The starting design is an 81-residue minibinder that lays three strands and nearby loops against a largely helical site on a cyanobacterial DUF3574 domain-containing protein. All outcomes described here are predictions drawn from modeled target–binder complexes, and neither structures nor binding have been measured.

Target sequence: MTLLQKSLNSLSLAGLLFLVPADTNTFFYTQSLPTPTQNSSEKILTKDELYFGLSKPGGKMVSEVEWQQFLNRVITPRFQQGLTVMDAYGQYLNSSGKMTREKTKLIILIYENSPRKNHMIEEMISSYKQTFQQESVLRVTSTVKVSF

Starting binder sequence: MKRVRVELGGREFELENTWGDVPVERLSDDTRATIASSVEPDQTLEALIAYEEDDGDIELLISVVRPDGERRFYEVIQRAQ

Predicted complex (target, then binder):
């Protein structure tokens, strides 16, 4: 019985020198260290939690229709493989000492870290702040192990 | 959000301003026709977002909505010259 394992593409593990053979004067060299057995269903990814507050100036709220339009037009096209949306609320003391509660949409993104993904997330946050006159969007970033 | 009108493949579309890094003026006629062909007459182009790669390729992220509200997503690549 043979377990077929997809090889890891890691330069640090393989130590490869690759010469493309064109004739008998060219040698193809492959040198690799033994690859540990790895469960291919596990990955290390980045998780972002984005807290989109629904309060607007003047005591108004971001409506469900407005939220769905933002979600569908701004967020989902950038994260087409999937995301999680949760209803939540934040609770905090404001500068006058009054307990404040704000309805919030929590977006959970799980993705391979890259400058492009970070840029997309920054654009989403900037767009939300501009569209709904928000001062800030809380972004919490962590590293996670995921399996499918 | 600011709505903009764009012409793609001889058709006019109305979008929110979600262009990413690349303005629509940098899209070739072939790219514009490809985008337009992915939007059937009874469908709505909901999002068109463009990012430039380091090699000058342009990646386009596209969202199309059907009359019943079902969404389809596409990716189109415009190769660098």
């Amino acid at each position: 019985m043979t377990l077929l394992q997809k090889s890891l593409n890691s330069l640090s593990l393989a130590g490869l020198l690759f010469l493309v053979p064109a004739d008998t004067n060219t040698f193809f060299y492959t040198q690799s260290l033994p690859t540990p057995t790895q469960n291919s269903s596990e990955k290390i990814l980045t998780k972002d939690e984005l807290y989109f507050g629904l309060s607007k100036p003047g005591g108004k709220m971001v409506s469900e229709v407005e939220w769905q339009q933002f979600l569908n037009r701004v967020i989902t096209p950038r994260f087409q493989q999937g995301l999680t949306v949760m209803d939540a609320y934040g609770q905090y003391l404001n500068s006058s000492g009054k307990m404040t509660r704000e309805k919030t949409k929590l977006i959970i993104l799980i993705y391979e870290n890259s400058p492009r993904k970070n840029h997309m997330i920054e654009e989403m946050i900037s767009s939300y702040k501009q569209t709904f006159q928000q001062e800030s969007v809380l972004r919490v970033t962590s590293t996670v192990k995921v399996s499918f | 959000m600011k709505r903009v009108r764009v012409e793609l493949g001889g058709r006019e579309f109305e979008l929110e301003n979600t262009w990413g890094d690349v303005p629509v003026e940098r899209l070739s006629d072939d790219t514009r026709a490809t985008i337009a062909s992915s939007v059937e007459p009874d469908q709505t182009l909901e999002a068109l977002i463009a990012y430039e790669e380091d090699d000058g390729d342009i990646e386009l992220l596209i969202s199309v909505v059907r009359p019943d509200g079902e969404r389809r997503f596409y990716e189109v690549i415009q190769r660098a010259q």

The site is rich in arginine. On the binder's strand 3, E46 forms a salt bridge with target R73, I49 rests on target P77 and R78, and Y51 hydrogen-bonds to target R78 and E123. Binder E53 and E59 both pair with target R116. On strand 5, binder R71 lies against target N72, and binder F73 covers target T76, P77 and Q80. Substitutions always refer to the binder, and each mutant is built on and compared with the running best.

The first mutant combines W19Q, F73Y, E75R and R79K and is predicted to bind better. In a loop where tryptophan made no lasting contact, binder Q19 hydrogen-bonds to target R78 and the backbone of target R73. Binder Y73 keeps the phenylalanine's contacts, R75 only grazes target Q80, and K79 has no stable partner. The pose shifts, bringing binder L61 onto target R78 and the backbone of binder Y74 into a hydrogen bond with target Q80. No single substitution can be credited, and all four enter the running best.

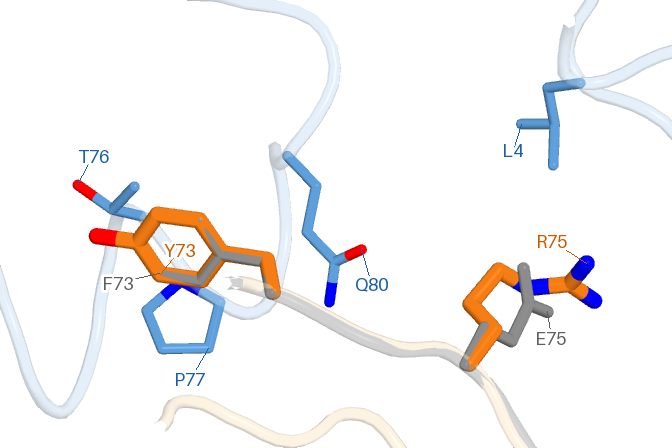
F73Y and E75R near target T76, P77 and Q80, with the old binder laid onto the new pose, old side chains in gray, new ones in orange and target residues in blue. The close-ups each come from a single predicted structure, whose polar contacts are dashed; the description keeps to bonds found in a majority of the models.

Together, E16D, E46Q, Y51R and E52P are expected to hurt greatly, and no reliable pose emerges. Binder E16 and E46 contacted target R73, while the backbone of binder E52 hydrogen-bonded to target R116. Proline may distort strand 3, and arginine at position 51 would bring positive charge toward target R78, but these effects cannot be separated.

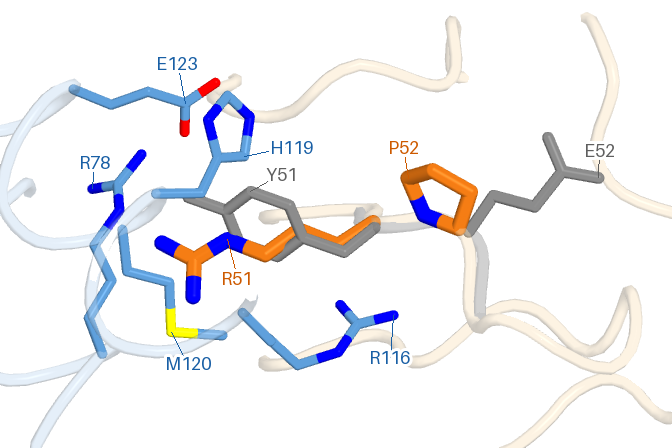
Y51R and E52P, overlaid on the earlier pose, with target R78, R116, H119, M120 and E123.

The mutant carrying Q19P, D21S, E52Y and E59F is predicted to bind far worse. Its placement is uncertain, but proline cannot reproduce the hydrogen bonds of binder Q19, and phenylalanine cannot replace the salt bridge from binder E59 to target R116. Three acids also disappear, which plausibly suits this basic surface poorly.

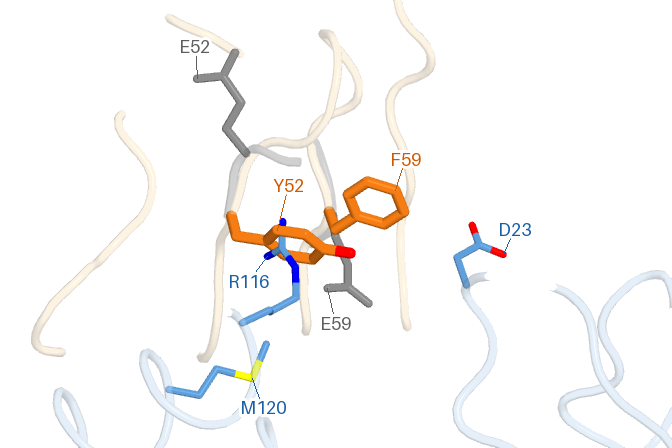
E52Y and E59F, overlaid on the earlier pose, with target D23, R116 and M120.

For Q19E, D21E, E59K and R75Y, the prediction is much worse binding, without a well-defined complex. E59K reverses a charge on strand 4 that paired with target R116. The loop substitutions could also contribute, since they alter the hydrogen-bond partners of target R78 and H119.

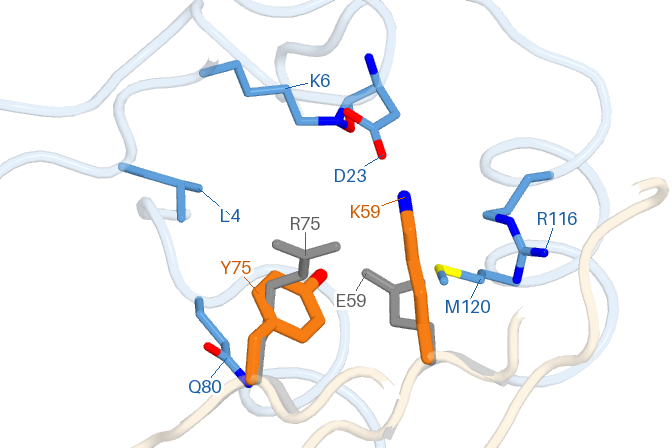
R75Y and E59K, overlaid on the earlier pose, with target residues including Q80 and R116.

Y73L alone is expected to hurt severely. The tyrosine lay across target T76, P77 and Q80, and with leucine the binder finds no dependable position. Aromatic rings pack well against proline, so this patch probably needs a broad, flat face more than general hydrophobicity.

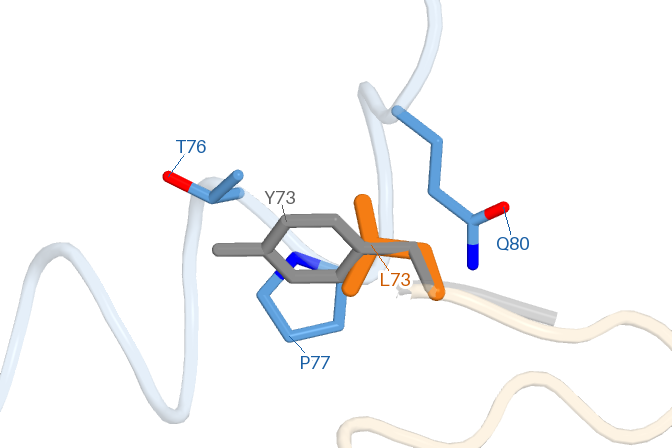
Y73L, overlaid on the earlier pose, with target T76, P77 and Q80.

With S63Q, on strand 4, the binder is predicted to bind far worse. The serine only brushed target N72 and P77, so lost contacts hardly explain the result. Glutamine may be too long for the space, although the modeled pose is too uncertain to show this.

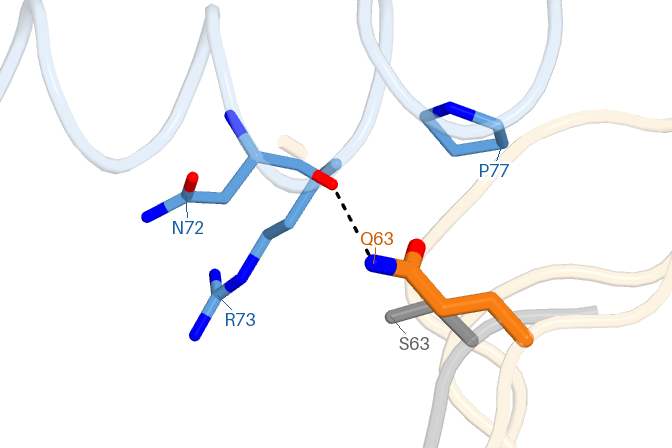
S63Q with target N72, R73 and P77.

E46P is expected to hurt badly and leaves the docking unresolved. The glutamate packed against target R73. Proline removes both the complementary charge and a backbone hydrogen-bond donor from strand 3, and either loss could matter.

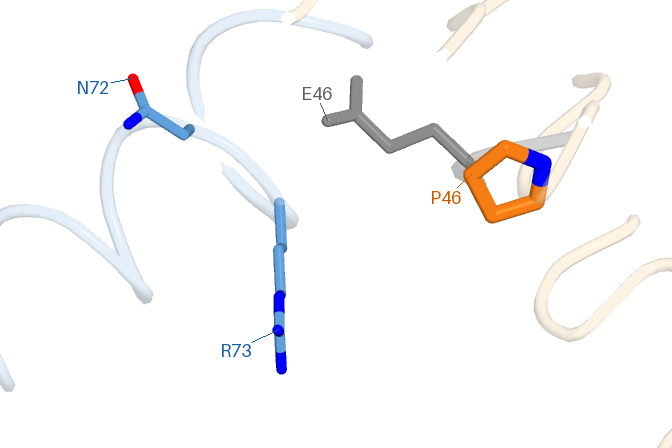
E46P with target N72 and R73.

Combining Y51H, L61M, R71M and Y73F gives a mutant predicted to bind much worse, with no trustworthy pose. These positions span all three contacting strands. Histidine may be too short to link target R78 and E123 as binder Y51 did, and methionine may fit less snugly than binder L61 against target P77 and R78. Neither effect is isolated.

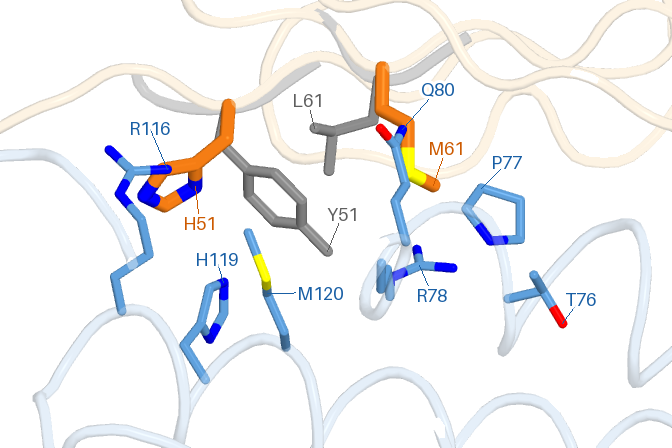
Y51H and L61M, overlaid on the earlier pose, with target residues including P77, R78, H119 and M120.

The Y73H mutant is predicted to bind worse. Histidine still touches target T76 and Q80 but loses P77, and binder Q19 loses its hydrogen bond to the backbone of target R73. The smaller, more polar ring appears to cover the proline less well than tyrosine.

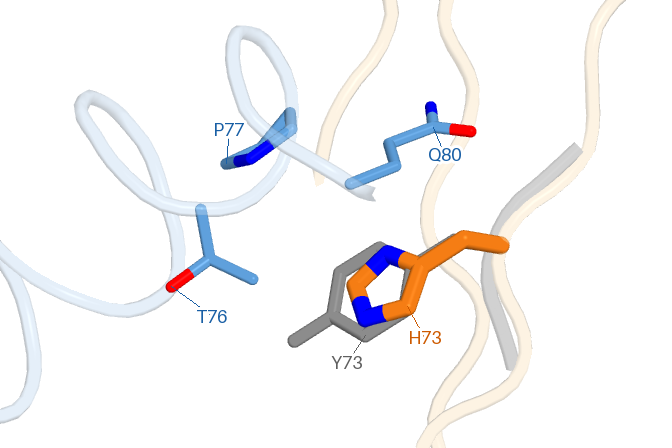
Y73H with target T76, P77 and Q80.

E53R, on strand 3, is expected to hurt greatly. In the running best, the glutamate makes only slight contact with target R116. Repulsion between the two arginines is therefore a likelier cause than a lost contact, though there is no firm pose to confirm it.

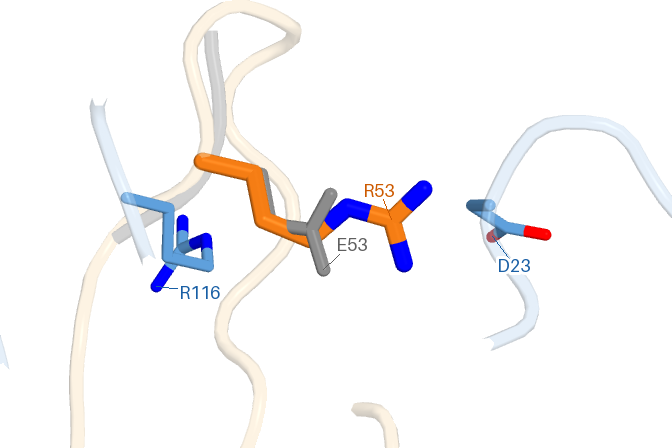
E53R, overlaid on the earlier pose, with target D23 and R116.

A mutant with Y51R, E53L, R71A and Y73L is predicted to bind far worse and has no settled placement. It removes the binder's rings from target M120 and P77, along with an acid near target R116. Y73L was very unfavorable by itself, so little can be concluded about the other substitutions.

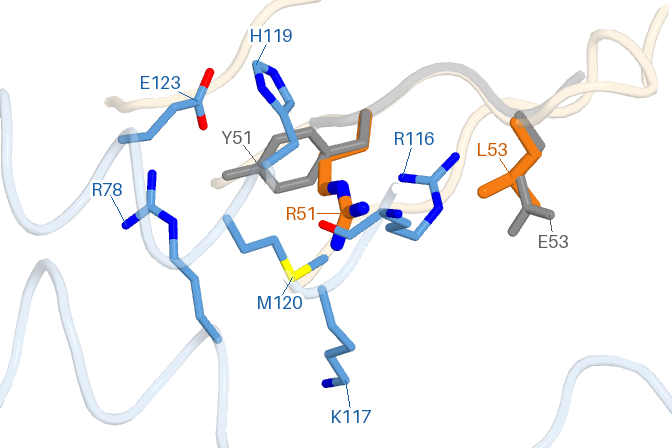
Y51R and E53L, overlaid on the earlier pose, with target residues including R78, R116, M120 and E123.

For E46K, much worse binding is predicted, and the complex is poorly defined. Lysine puts a positive charge where glutamate lay against target R73. Taken with E46P, this suggests that the acid matters, even though its contact in the running best is packing rather than a salt bridge.

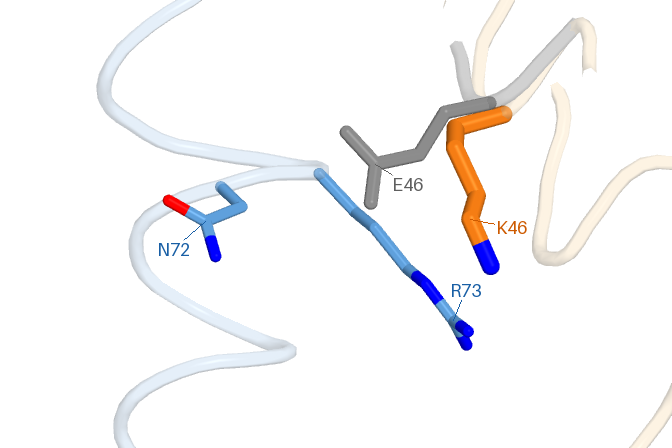
E46K with target N72 and R73.

Y73N is expected to hurt. No reliable pose is obtained, but a small amide offers little surface to replace the ring over target T76, P77 and Q80. This agrees with the leucine and histidine results in pointing to a large aromatic side chain.

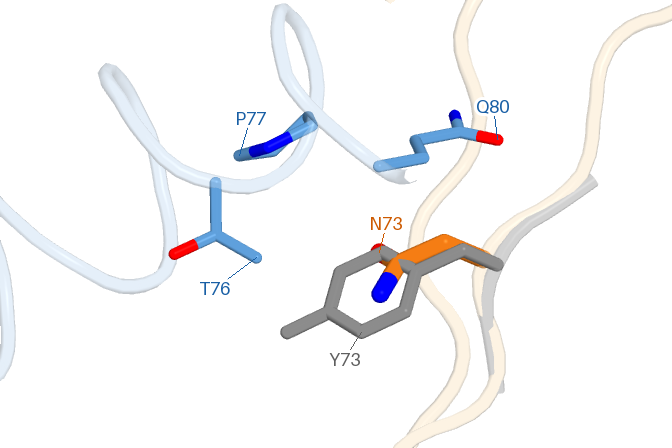
Y73N, overlaid on the earlier pose, with target T76, P77 and Q80.

The loop substitution Q43A is predicted to bind better than the running best. Neither glutamine nor alanine here makes lasting contact with the target, so the effect appears indirect. Binder D21 gains a salt bridge with target R78, while binder Q19 loses both hydrogen bonds and binder E16 loses its salt bridge with target R73. This exchange does not clearly explain the gain. Q43A joins the running best.

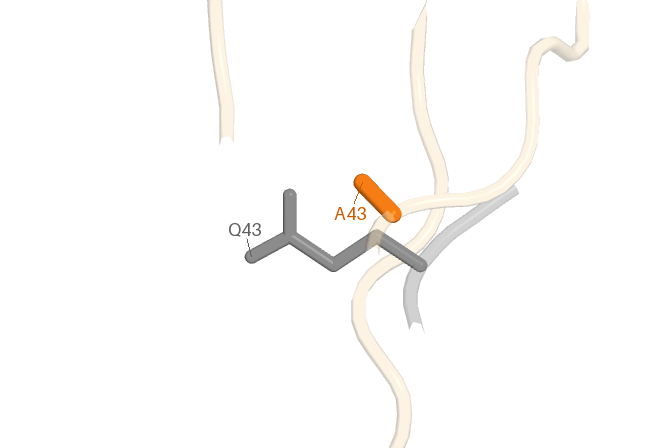
Q43A, with no target residue close enough to be drawn.

R71N, on strand 5, is expected to help. Asparagine packs against target N72, as arginine did. Nearby, binder E46 regains its salt bridge with target R73, and binder Y73 adds a hydrogen bond to target N72. Removing a long, positive side chain near target R73 may let these neighbors settle more favorably. R71N is carried forward.

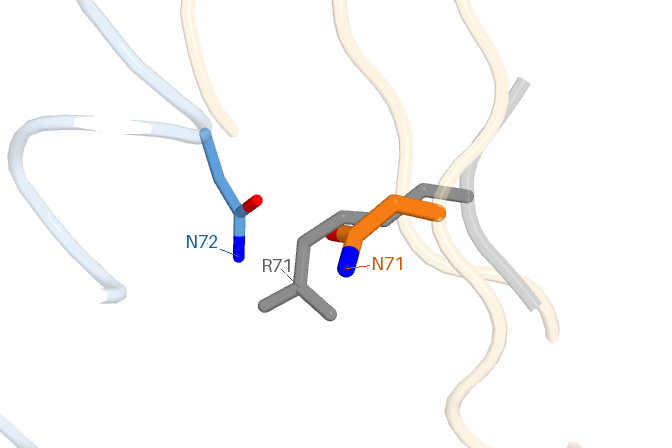
R71N with target N72.

The L61S mutant is predicted to bind far worse. On strand 4, leucine packed against target P77 and R78, whereas serine hydrogen-bonds to target Q80 and the backbone of target P77. The new polar contacts apparently cannot make up for the nonpolar bulk lost from the middle of the interface.

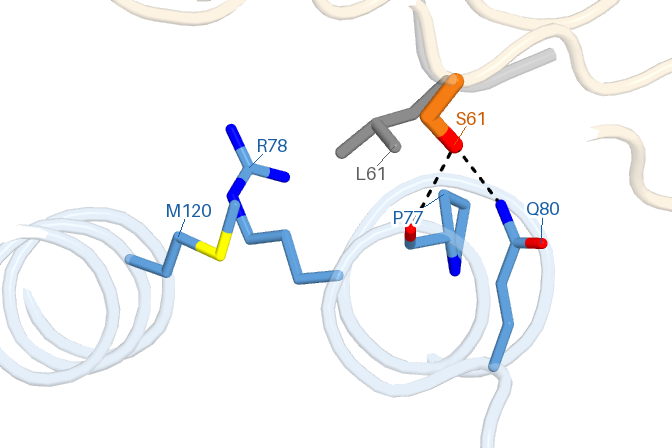
L61S with target P77, R78, Q80 and M120.

Q19K, D21Q, Y51L and E53R together are expected to hurt severely, leaving no credible pose. They remove the acids that paired with target R78 and R116, add two positive charges, and take away the hydrogen-bonding ring of binder Y51. E53R was already very unfavorable alone in an earlier background.

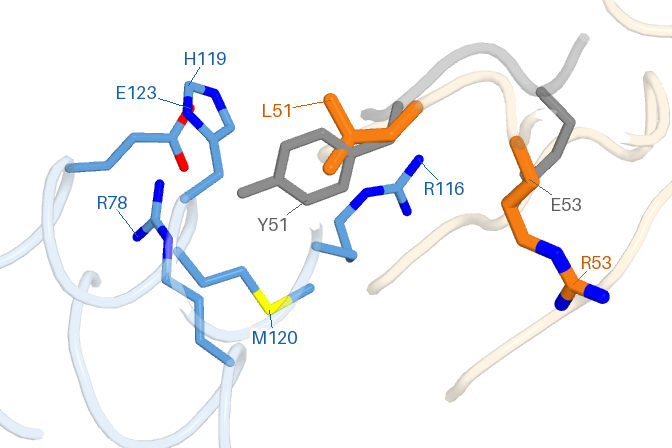
Y51L and E53R, overlaid on the earlier pose, with target R78, R116, H119, M120 and E123.

With Y51F, L61F, I62F and Y74V, the binder is predicted to bind much worse, and its placement is unclear. Phenylalanine at position 51 lacks the hydroxyl that reached target R78 and E123, and at position 61 it may crowd target P77. Binder I62 scarcely touched target Q80 and binder Y74 bonded to it through the backbone, so their replacements could act through the fold. The individual contributions remain unknown.

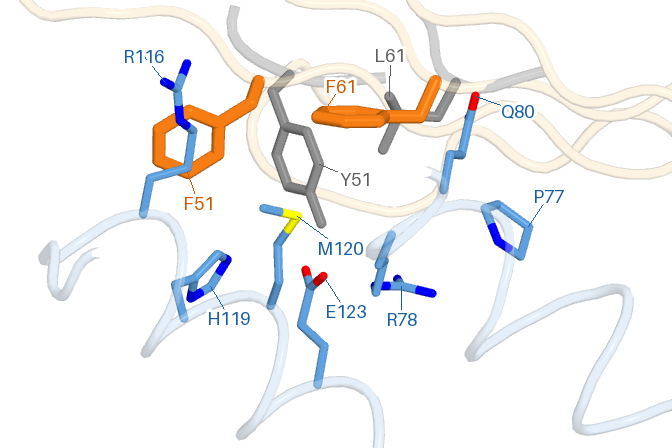
Y51F and L61F with target residues including P77, R78, M120 and E123.

The best design overall is the running best established by R71N. It carries W19Q, Q43A, R71N, F73Y, E75R and R79K, has a confidently modeled interface, and is predicted to bind far better than the starting design.

Final binder sequence: MKRVRVELGGREFELENTQGDVPVERLSDDTRATIASSVEPDATLEALIAYEEDDGDIELLISVVRPDGENRYYRVIQKAQ

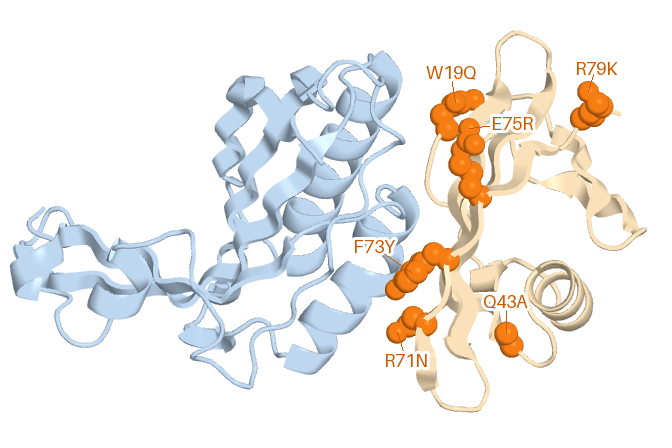
The whole final complex, with the target in pale blue, the binder in pale orange and side chains that differ from the start as orange spheres.

The predictions favor a binder that covers target P77 and R78 with nonpolar side chains and surrounds them with acids. Binder I49 and L61 supply that packing, and a large aromatic residue at position 73, here tyrosine, spans target T76, P77 and Q80. Binder Y51 links target R78 and E123 while resting on target M120, although it was never substituted alone. Acids meet each arginine: binder E46 pairs with target R73, binder D21 with target R78, and binder E53 and E59 with target R116. Asparagine is preferred to arginine at binder position 71, and alanine to glutamine at position 43.

The predictions disfavor positive charge at binder positions 46 and 53, proline at 46, a smaller or nonaromatic side chain at 73, and glutamine in place of the small serine at 63. They also argue against trading the leucine at position 61 for a small polar residue, even one that adds hydrogen bonds.